Client: The target is a DUF3828 domain-containing protein from Hymenobacter: MLVSCACTHSASEETTASGAERPVPAHTTTDTAATPVAVVQQFLRWYAPQADELNQLPLVPAAYSEDSTDIYAVDLEAVDSYLTTLRSSGYVSAAYAAARRAEYQQWADTLRLHPQYDGPPAGFDYDPIIFSQDAEELTELLRATPHLQHHTTDSAQVVLPQPSHAQMPRTGLAFGLSRHTGHWQIDKIWPVFTD

The starting nanobody, numbered sequentially like the target, is: EVQLVESGGGLVEAGGSLRLSCVASGLTYTPYSMAWFRQVPGQEREFVSHISADGDTTYYADSVKGRFTISRDNAKNAMYLQMNELKPDDTAVYYCAAIRTFPFGSSPRGEPDFWGQGTQVTVSS

The two are predicted to dock like this:
Amino acid sequence: MLVSCACTHSASEETTASGAERPVPAHTTTDTAATPVAVVQQFLRWYAPQADELNQLPLVPAAYSEDSTDIYAVDLEAVDSYLTTLRSSGYVSAAYAAARRAEYQQWADTLRLHPQYDGPPAGFDYDPIIFSQDAEELTELLRATPHLQHHTTDSAQVVLPQPSHAQMPRTGLAFGLSRHTGHWQIDKIWPVFTD
Amino acid sequence: EVQLVESGGGLVEAGGSLRLSCVASGLTYTPYSMAWFRQVPGQEREFVSHISADGDTTYYADSVKGRFTISRDNAKNAMYLQMNELKPDDTAVYYCAAIRTFPFGSSPRGEPDFWGQGTQVTVSS
């Protein structure tokens, strides 16, 4: 499992996790790369080819106890490596990583105090970026027409609508973004009803 | 095993009010959001309202907005539907549903993982 520091940087510093880098394209990217919508779409395009590999990381593996009963526990080193990889995209913020790390820490504490024995704990069997058990939904999200809302100078929300289920209202995937040092980054991702 | 038990249904005249309750038992330590659905015999089940796991975000079908209010009390593992200005078209069996959320909010697409057995609401004209 990999563990790395998650950092938010302007163009001049990111040399650590993925081979030295400077994220900057010498190319000043197009204005599309600078908009909240573009950031969301570019993040998902970055995520798509590696989603399966990332979802195979054992963030909450089974661990054995003395009585040979499997107990599920959060592997915080794996969580840190996972979050560092997401941060290396440049599209998700330190705030996103910190919030997610805090959620995993809370669940690590909960599972330690109240062990679960019956298969993977509920809520850990979804892709945590797109909130889906169906990997084909990422293709649908990449084709969705984005809706920009709550847009201010430094804050924005982007919603990607999804097909409605016959009995359910239409849902979508929401992205909360903020702007720092001239760059938009994703702070939060969550499902919403869009009707 | 999670079980959801609805109560509070009954017969009421048009314009009247009812309050439905749903109590969950067999909890895991996973947060869940909750919803109300209703069904008239011979018809597909219809979404009524949804409330987030922390209780802060609610959503309503257009047919009930302004008349129905969803709420929850997580200390009691209970959800409520206050139904005001009831109409004959509100006559149905009302179902409580729960949607597991963890670590990242609601389950995919908001599809329920658990259902109650239903409580009858009948609104006479």
């Amino acid at each position: 499992m990999l563990v790395s520091c998650a950092c938010t940087h302007s163009a001049s510093e990111e040399t650590t996790a993925s081979g030295a880098e400077r994220p900057v394209p010498a190319h000043t990217t197009t204005d599309t790369a600078a908009t909240p919508v573009a950031v969301v779409q570019q993040f998902l395009r970055w995520y798509a080819p590696q989603a399966d590999e990332l979802n195979q990381l054992p963030l909450v593996p089974a661990a054995y106890s003395e009585d040979s009963t499997d107990i599920y526990a959060v592997d915080l080193e794996a969580v840190d490596s996972y979050l560092t990889t997401l941060r290396s995209s440049g599209y998700v913020s330190a705030a996103y990583a910190a919030a997610r790390r805090a959620e995993y820490q809370q669940w690590a504490d909960t599972l330690r105090l109240h062990p679960q024995y019956d298969g993977p704990p509920a809520g850990f069997d979804y892709d945590p970026i797109i909130f889906s058990q169906d990997a084909e939904e990422l293709t649908e999200l990449l084709r969705a027409t984005p809706h920009l809302q709550h847009h201010t100078t430094d804050s924005a929300q982007v919603v990607l609508p999804q097909p409605s289920h016959a009995q359910m209202p239409r849902t979508g995937l929401a992205f909360g973004l903020s702007r720092h040092t001239g760059h938009w980054q994703i702070d939060k991702i969550w499902p919403v009803f869009t009707d | 095993e999670v079980q959801l038990v609805e109560s509070g249904g009954g017969l009421v005249e048009a314009g009247g009010s009812l309050r439905l309750s749903c109590v969950a038992s067999g909890l895991t330590y996973t947060p869940y959001s909750m919803a109300w659905f209703r069904q008239v015999p011979g018809q597909e089940r219809e979404f009524v309202s949804h409330i987030s796991a922390d209780g802060d975000t609610t959503y309503y079908a257009d047919s009930v907005k302004g008349r129905f209010t969803i709420s929850r009390d997580n200390a009691k593992n209970a959800m409520y539907l206050q139904m005001n200005e009831l109409k004959p078209d509100d006559t149905a069996v009302y179902y409580c549903a729960a949607i597991r959320t963890f670590p990242f909010g609601s389950s995919p697409r908001g599809e329920p993982d658990f259902w109650g057995q239903g409580t009858q609401v009948t609104v006479s004209s």

Consultant: Every structure and binding change here is predicted by computation rather than measured.

Client: Does H50L weaken or strengthen this binder's grip on the target?

Consultant: Neither, the predicted grip is essentially unchanged. H50, in CDR2, rests against target F193, and leucine does the same, while binder T57 also reaches that ring. The contact apparently does not require histidine. The starting sequence remains the working design.

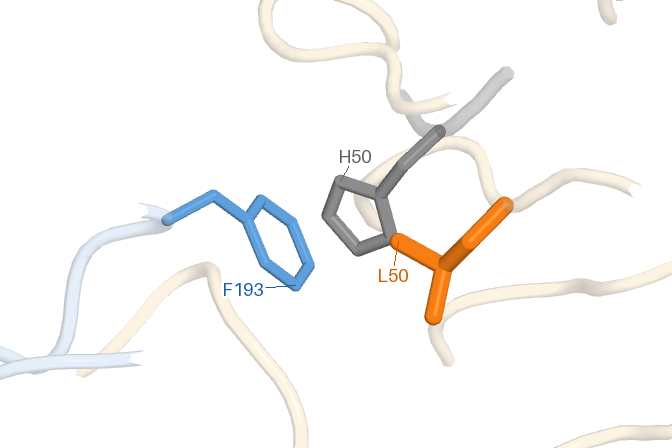
H50L beside target F193, with the old side chain gray, the new one orange and the target blue. The close-ups each come from a single predicted structure, whose polar contacts are dashed; the text follows the consensus of the predictions, so the two can differ.

Client: Is the F102L design a weaker or stronger partner for the target?

Consultant: Apparently neither, as modelled. In CDR3, F102 only grazes target G123 and F124, whereas leucine settles against target F131 in a shifted pose. The binder's framework trades contacts too: F37 moves from target M168 to P169 and F193, and F47 from target P169 to T194. Gains and losses may cancel, and F102 stays.

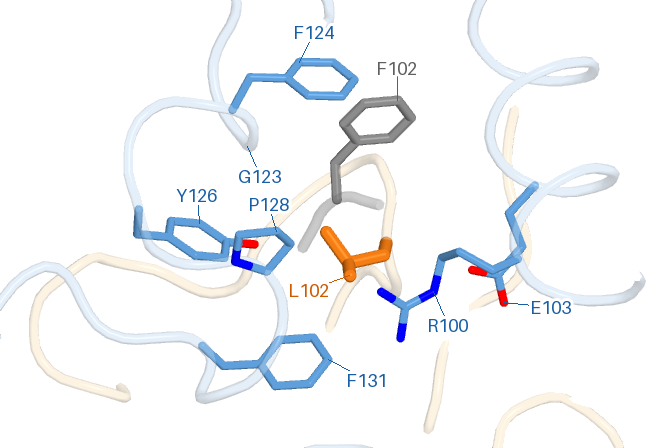
F102L with target G123, F124, Y126 and F131.

Client: Verdict on Y29K?

Consultant: Detrimental to predicted binding. Y29, in CDR1, lies against target H114 and hydrogen-bonds to it. Flexible, positively charged lysine may suit that spot poorly, but this design cannot be placed reliably on the target, so its contacts are unknown. Tyrosine stays.

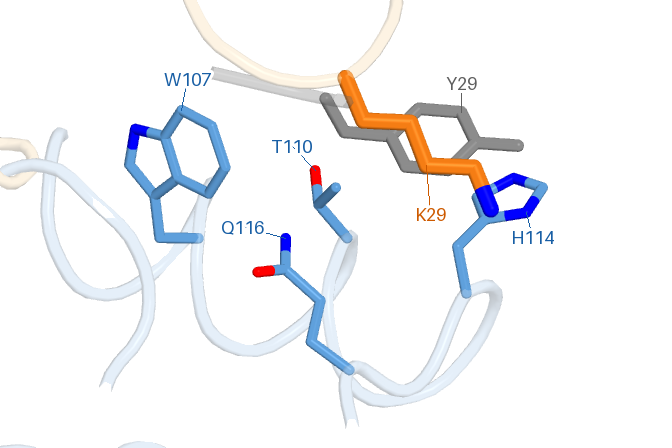
Y29K laid onto the earlier pose, near target W107, T110, H114 and Q116.

Client: Would Y59V with P108E hurt how the binder sticks?

Consultant: Yes, it's predicted to hurt badly. Y59, in CDR2, covers target P169 and F193, while P108, in CDR3, just brushes target F131. No dependable pose emerges for the pair. Valine may be too short to replace the ring, and glutamate may put charge beside a hydrophobic surface, but their effects cannot be separated. Neither is kept.

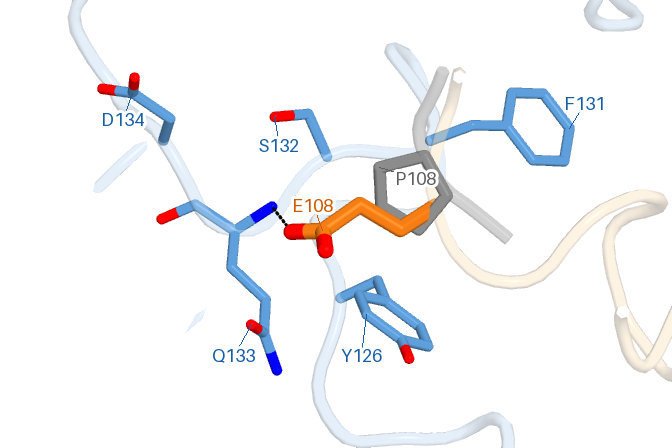
P108E with target Y126, F131, S132, Q133 and D134.

Client: Should Y29V with Y59W be considered a gain-of-binding design?

Consultant: No, it loses a great deal of predicted binding. It replaces both the tyrosine on target H114 and the one on target P169 and F193, and the resulting arrangement is uncertain. Valine cannot make a side-chain hydrogen bond, and tryptophan may be too bulky, though either could be responsible. Both tyrosines stay.

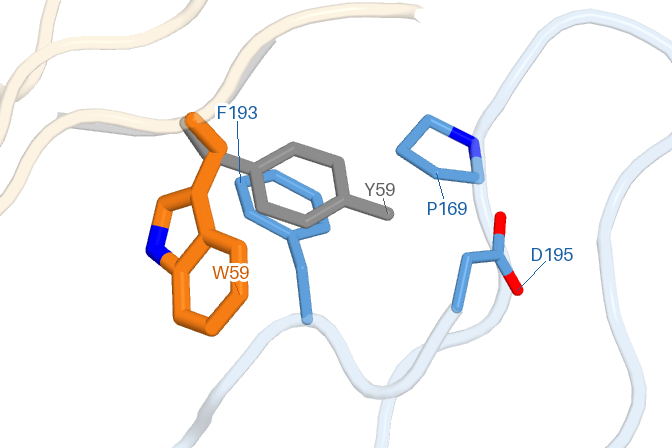
Y59W laid onto the earlier pose, near target P169, F193 and D195.

Client: Hypothetically, would E111D make binding worse or better?

Consultant: Better, by prediction. E111, in CDR3, scarcely reaches target H165. Aspartate keeps the negative charge on a shorter side chain and lightly touches target H165, Q167 and M168. It may fit this loop more neatly, though such faint contacts do not explain the gain. E111D enters the working design.

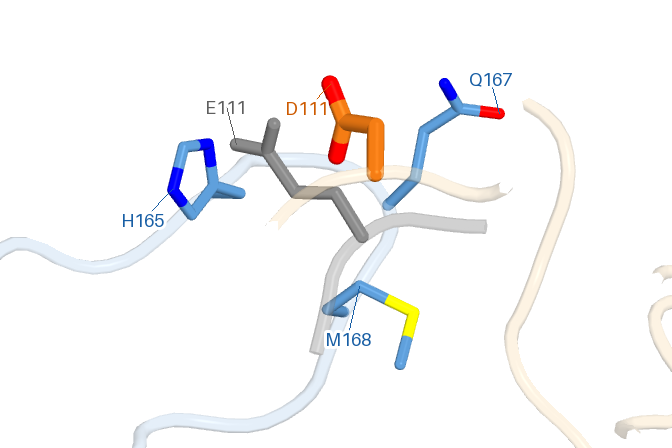
E111D beside target H165, Q167 and M168.

Client: Does Y59Q with F102Y weaken or strengthen the grip?

Consultant: It weakens the modelled grip. Binder Y59 now contacts target P169, F193 and D195, hydrogen-bonding to the D195 backbone. Glutamine instead meets target V192 and F193, bonding to the F193 backbone. At binder position 102, tyrosine keeps the current contacts with target Y126 and F131 and adds P128. The pose shifts, taking binder F37 off target Q167 and M168, and binder F47 off target P169. New contacts elsewhere apparently fail to compensate, and the pair is dropped.

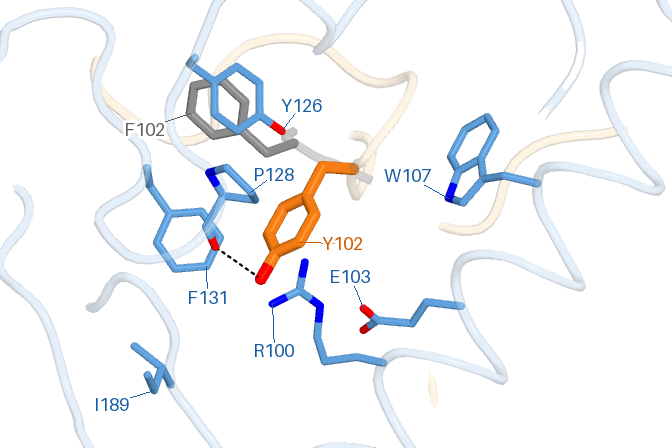
F102Y with target W107, Y126, P128 and F131.

Client: Is the design with P108H and R109H a weaker or stronger partner?

Consultant: Neither, the prediction suggests. In CDR3, position 108 gives up target F193 for a glancing touch on Q133. Binder R109 has a salt bridge to target E137 and hydrogen bonds to Q162 and H165; histidine still contacts target Q162 and hydrogen-bonds to E137. That polar link may be enough. The working design is unchanged.

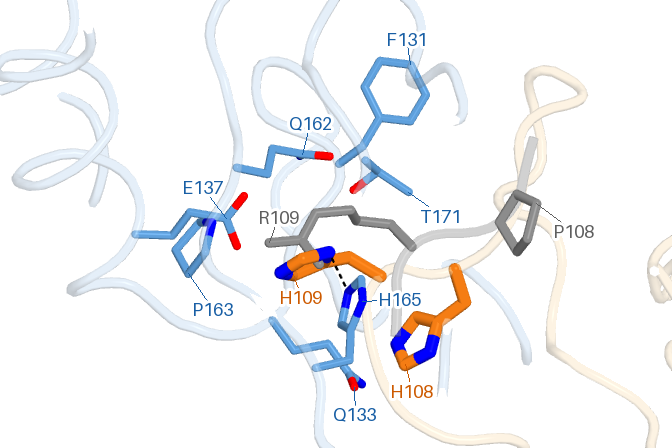
P108H and R109H with target Q133, E137, Q162 and H165.

Client: Verdict on S107V?

Consultant: Beneficial, as predicted binding goes. This CDR3 serine touches target P191 and hydrogen-bonds to its backbone. Valine sacrifices the bond but spreads along the target strand over P191, V192 and F193. Covering that hydrophobic stretch seems worth more, and S107V is carried forward.

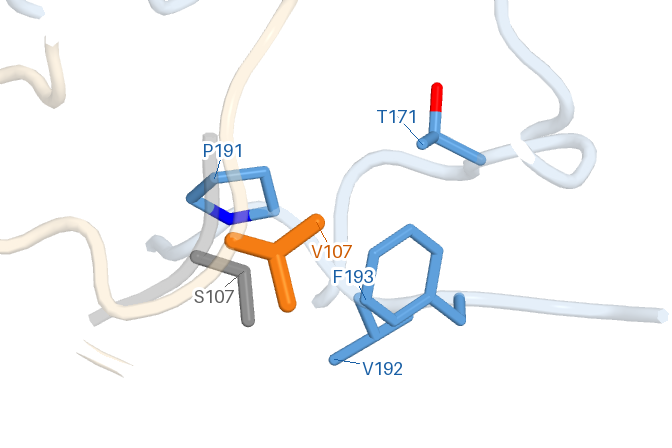
S107V with target T171, P191, V192 and F193.

Client: Would D111G hurt how the binder sticks?

Consultant: Yes, it's expected to hurt severely. In the working design, D111 now sits against target Q167 and hydrogen-bonds to the backbone of Q167 and M168. Glycine has no side chain to accept such bonds and may also loosen CDR3, although there is no trustworthy pose to confirm this. Aspartate stays.

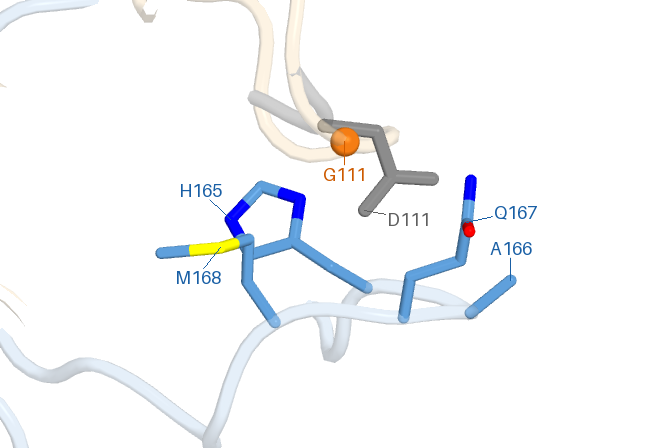
D111G laid onto the earlier pose, near target H165, A166, Q167 and M168.

Client: Should G110V be considered a gain-of-binding mutation?

Consultant: No, its computed effect is neutral. Glycine and valine at this CDR3 position both merely skim target H165 and M168, so the added bulk seems to find nothing further to hold. Glycine is retained.

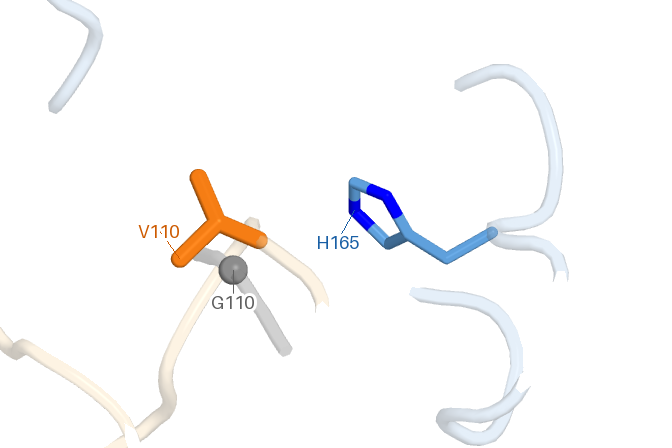
G110V beside target H165.

Client: Hypothetically, would G105S make binding worse or better?

Consultant: Better, in the model. G105, in CDR3, hardly meets target F131 and P191, while serine rests against both. No new hydrogen bond appears, so the small side chain probably helps by filling a gap or steadying the loop. G105S joins the working design.

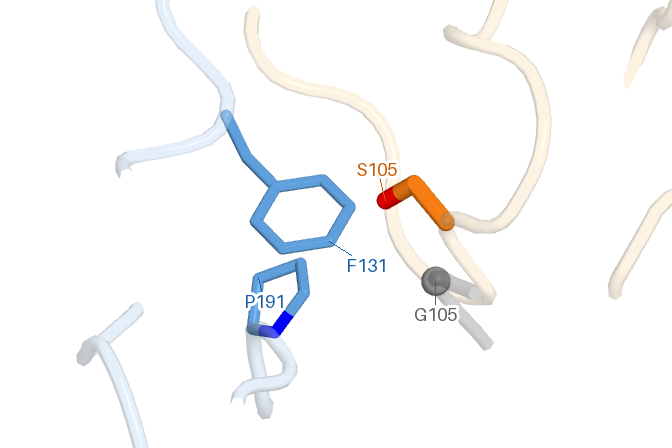
G105S with target F131 and P191.

Client: Does V107F weaken or strengthen the grip?

Consultant: Neither, the expected grip is about the same. Phenylalanine keeps valine's contacts with target P191, V192 and F193 and adds T171. Meanwhile, binder R109 switches its salt bridge from target E137 to D125 and loses its bond to the target F131 backbone. The larger ring seems to fit at the price of rearranging its neighbors. Valine stays.

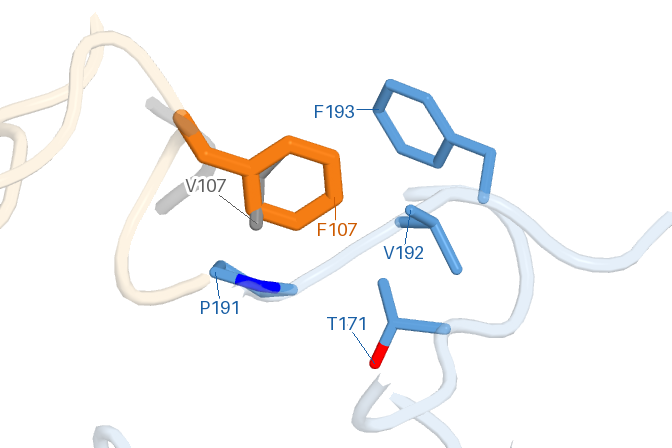
V107F with target T171, P191, V192 and F193.

Client: Is the design with F102Y and P103N a weaker or stronger partner?

Consultant: Stronger, it appears from the prediction. Tyrosine preserves the ring's contacts with target Y126, F131, S132 and Q133, and adds a hydrogen bond to the Q133 backbone. Next door in CDR3, asparagine makes only light contacts, giving up proline's packing against target W107, G123, F124 and Y126 and a backbone hydrogen bond to Y126. Binder F104 also loses contacts, while binder S106 gains target P191. The new bond may help, but neither mutation can be credited alone. Both are carried forward.

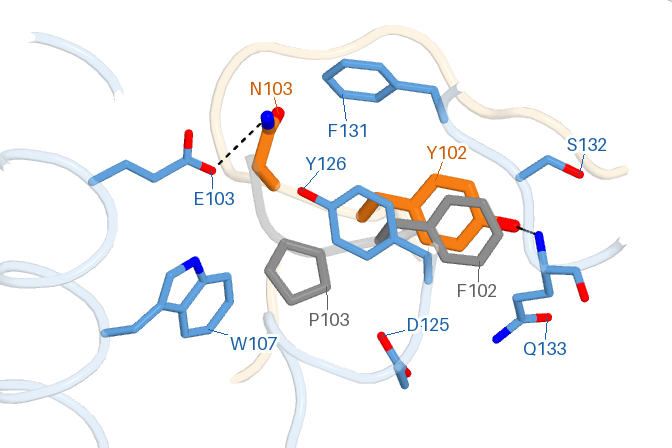
F102Y and P103N with target W107, Y126, F131, S132 and Q133.

Client: Verdict on Y59R?

Consultant: Highly detrimental, by prediction. Arginine still touches target F193 and forms a salt bridge with D195, but loses tyrosine's contact with target P169 and its bond to the D195 backbone. A charge pair seems a poor substitute for a ring spanning two hydrophobic residues. Y59 stays.

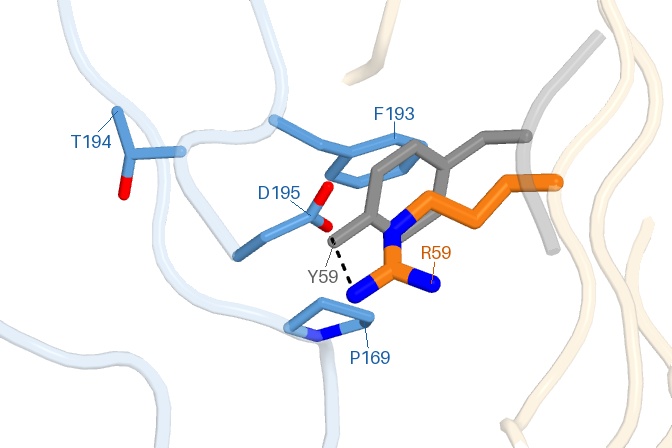
Y59R with target P169, F193, T194 and D195.

Client: Would R109N hurt how the binder sticks?

Consultant: Yes, the predicted loss is large. Arginine forms a salt bridge with target E137, leans on Q162 and has hydrogen bonds with F131 and H165. Asparagine only grazes target A166, and binder P108 comes off target F193. Unlike histidine earlier, asparagine makes no link to target E137, which may explain the difference. R109 stays.

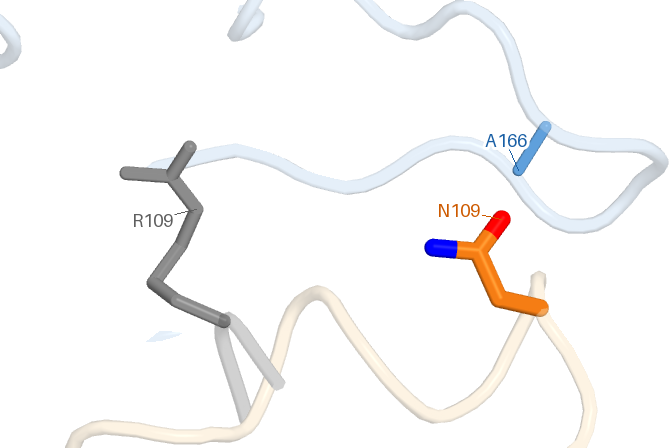
R109N near target A166, with the old binder laid onto the new pose.

Client: Should Y29N be considered a gain-of-binding mutation?

Consultant: No, modelled binding is about level. Y29 now touches target H114 without a hydrogen bond, and asparagine does likewise. An aromatic ring therefore seems unnecessary here, at least in this working design, which keeps its tyrosine.

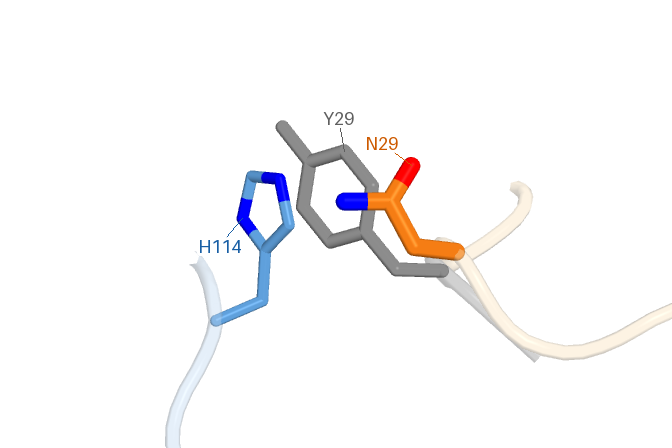
Y29N beside target H114.

Client: Which design is best overall?

Consultant: The one carrying F102Y, P103N, G105S, S107V and E111D, all in CDR3. It has a confidently modelled interface and is predicted to bind far better than the start: EVQLVESGGGLVEAGGSLRLSCVASGLTYTPYSMAWFRQVPGQEREFVSHISADGDTTYYADSVKGRFTISRDNAKNAMYLQMNELKPDDTAVYYCAAIRTYNFSSVPRGDPDFWGQGTQVTVSS

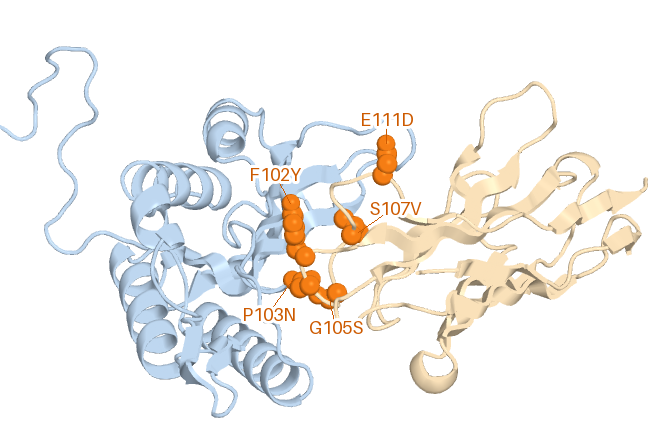
The final complex, with the target pale blue, the binder pale orange and the mutated side chains as orange spheres.

Client: What does this target want from a binder?

Consultant: The predictions favor a CDR3 that combines close packing with polar anchors. That means serine at 105 against target F131 and P191, and a hydrophobic side chain at 107 along target P191 to F193, where valine suffices. They also favor aspartate at 111 for the target Q167 backbone, a hydrogen-bond donor such as arginine at 109 that reaches target E137, and tyrosine at 102, paired with asparagine at 103, for target Y126, F131 and Q133.

Outside CDR3, they favor tyrosine at 59 over target P169 and F193, with framework F37 and F47 covering the target loop around M168. Every design replacing Y59 fares worse, although only arginine is tried alone. Also avoid glycine at 111, asparagine at 109 and lysine at 29. Leucine at 50 and extra bulk at 107 or 110 are tolerated, but bring no predicted gain.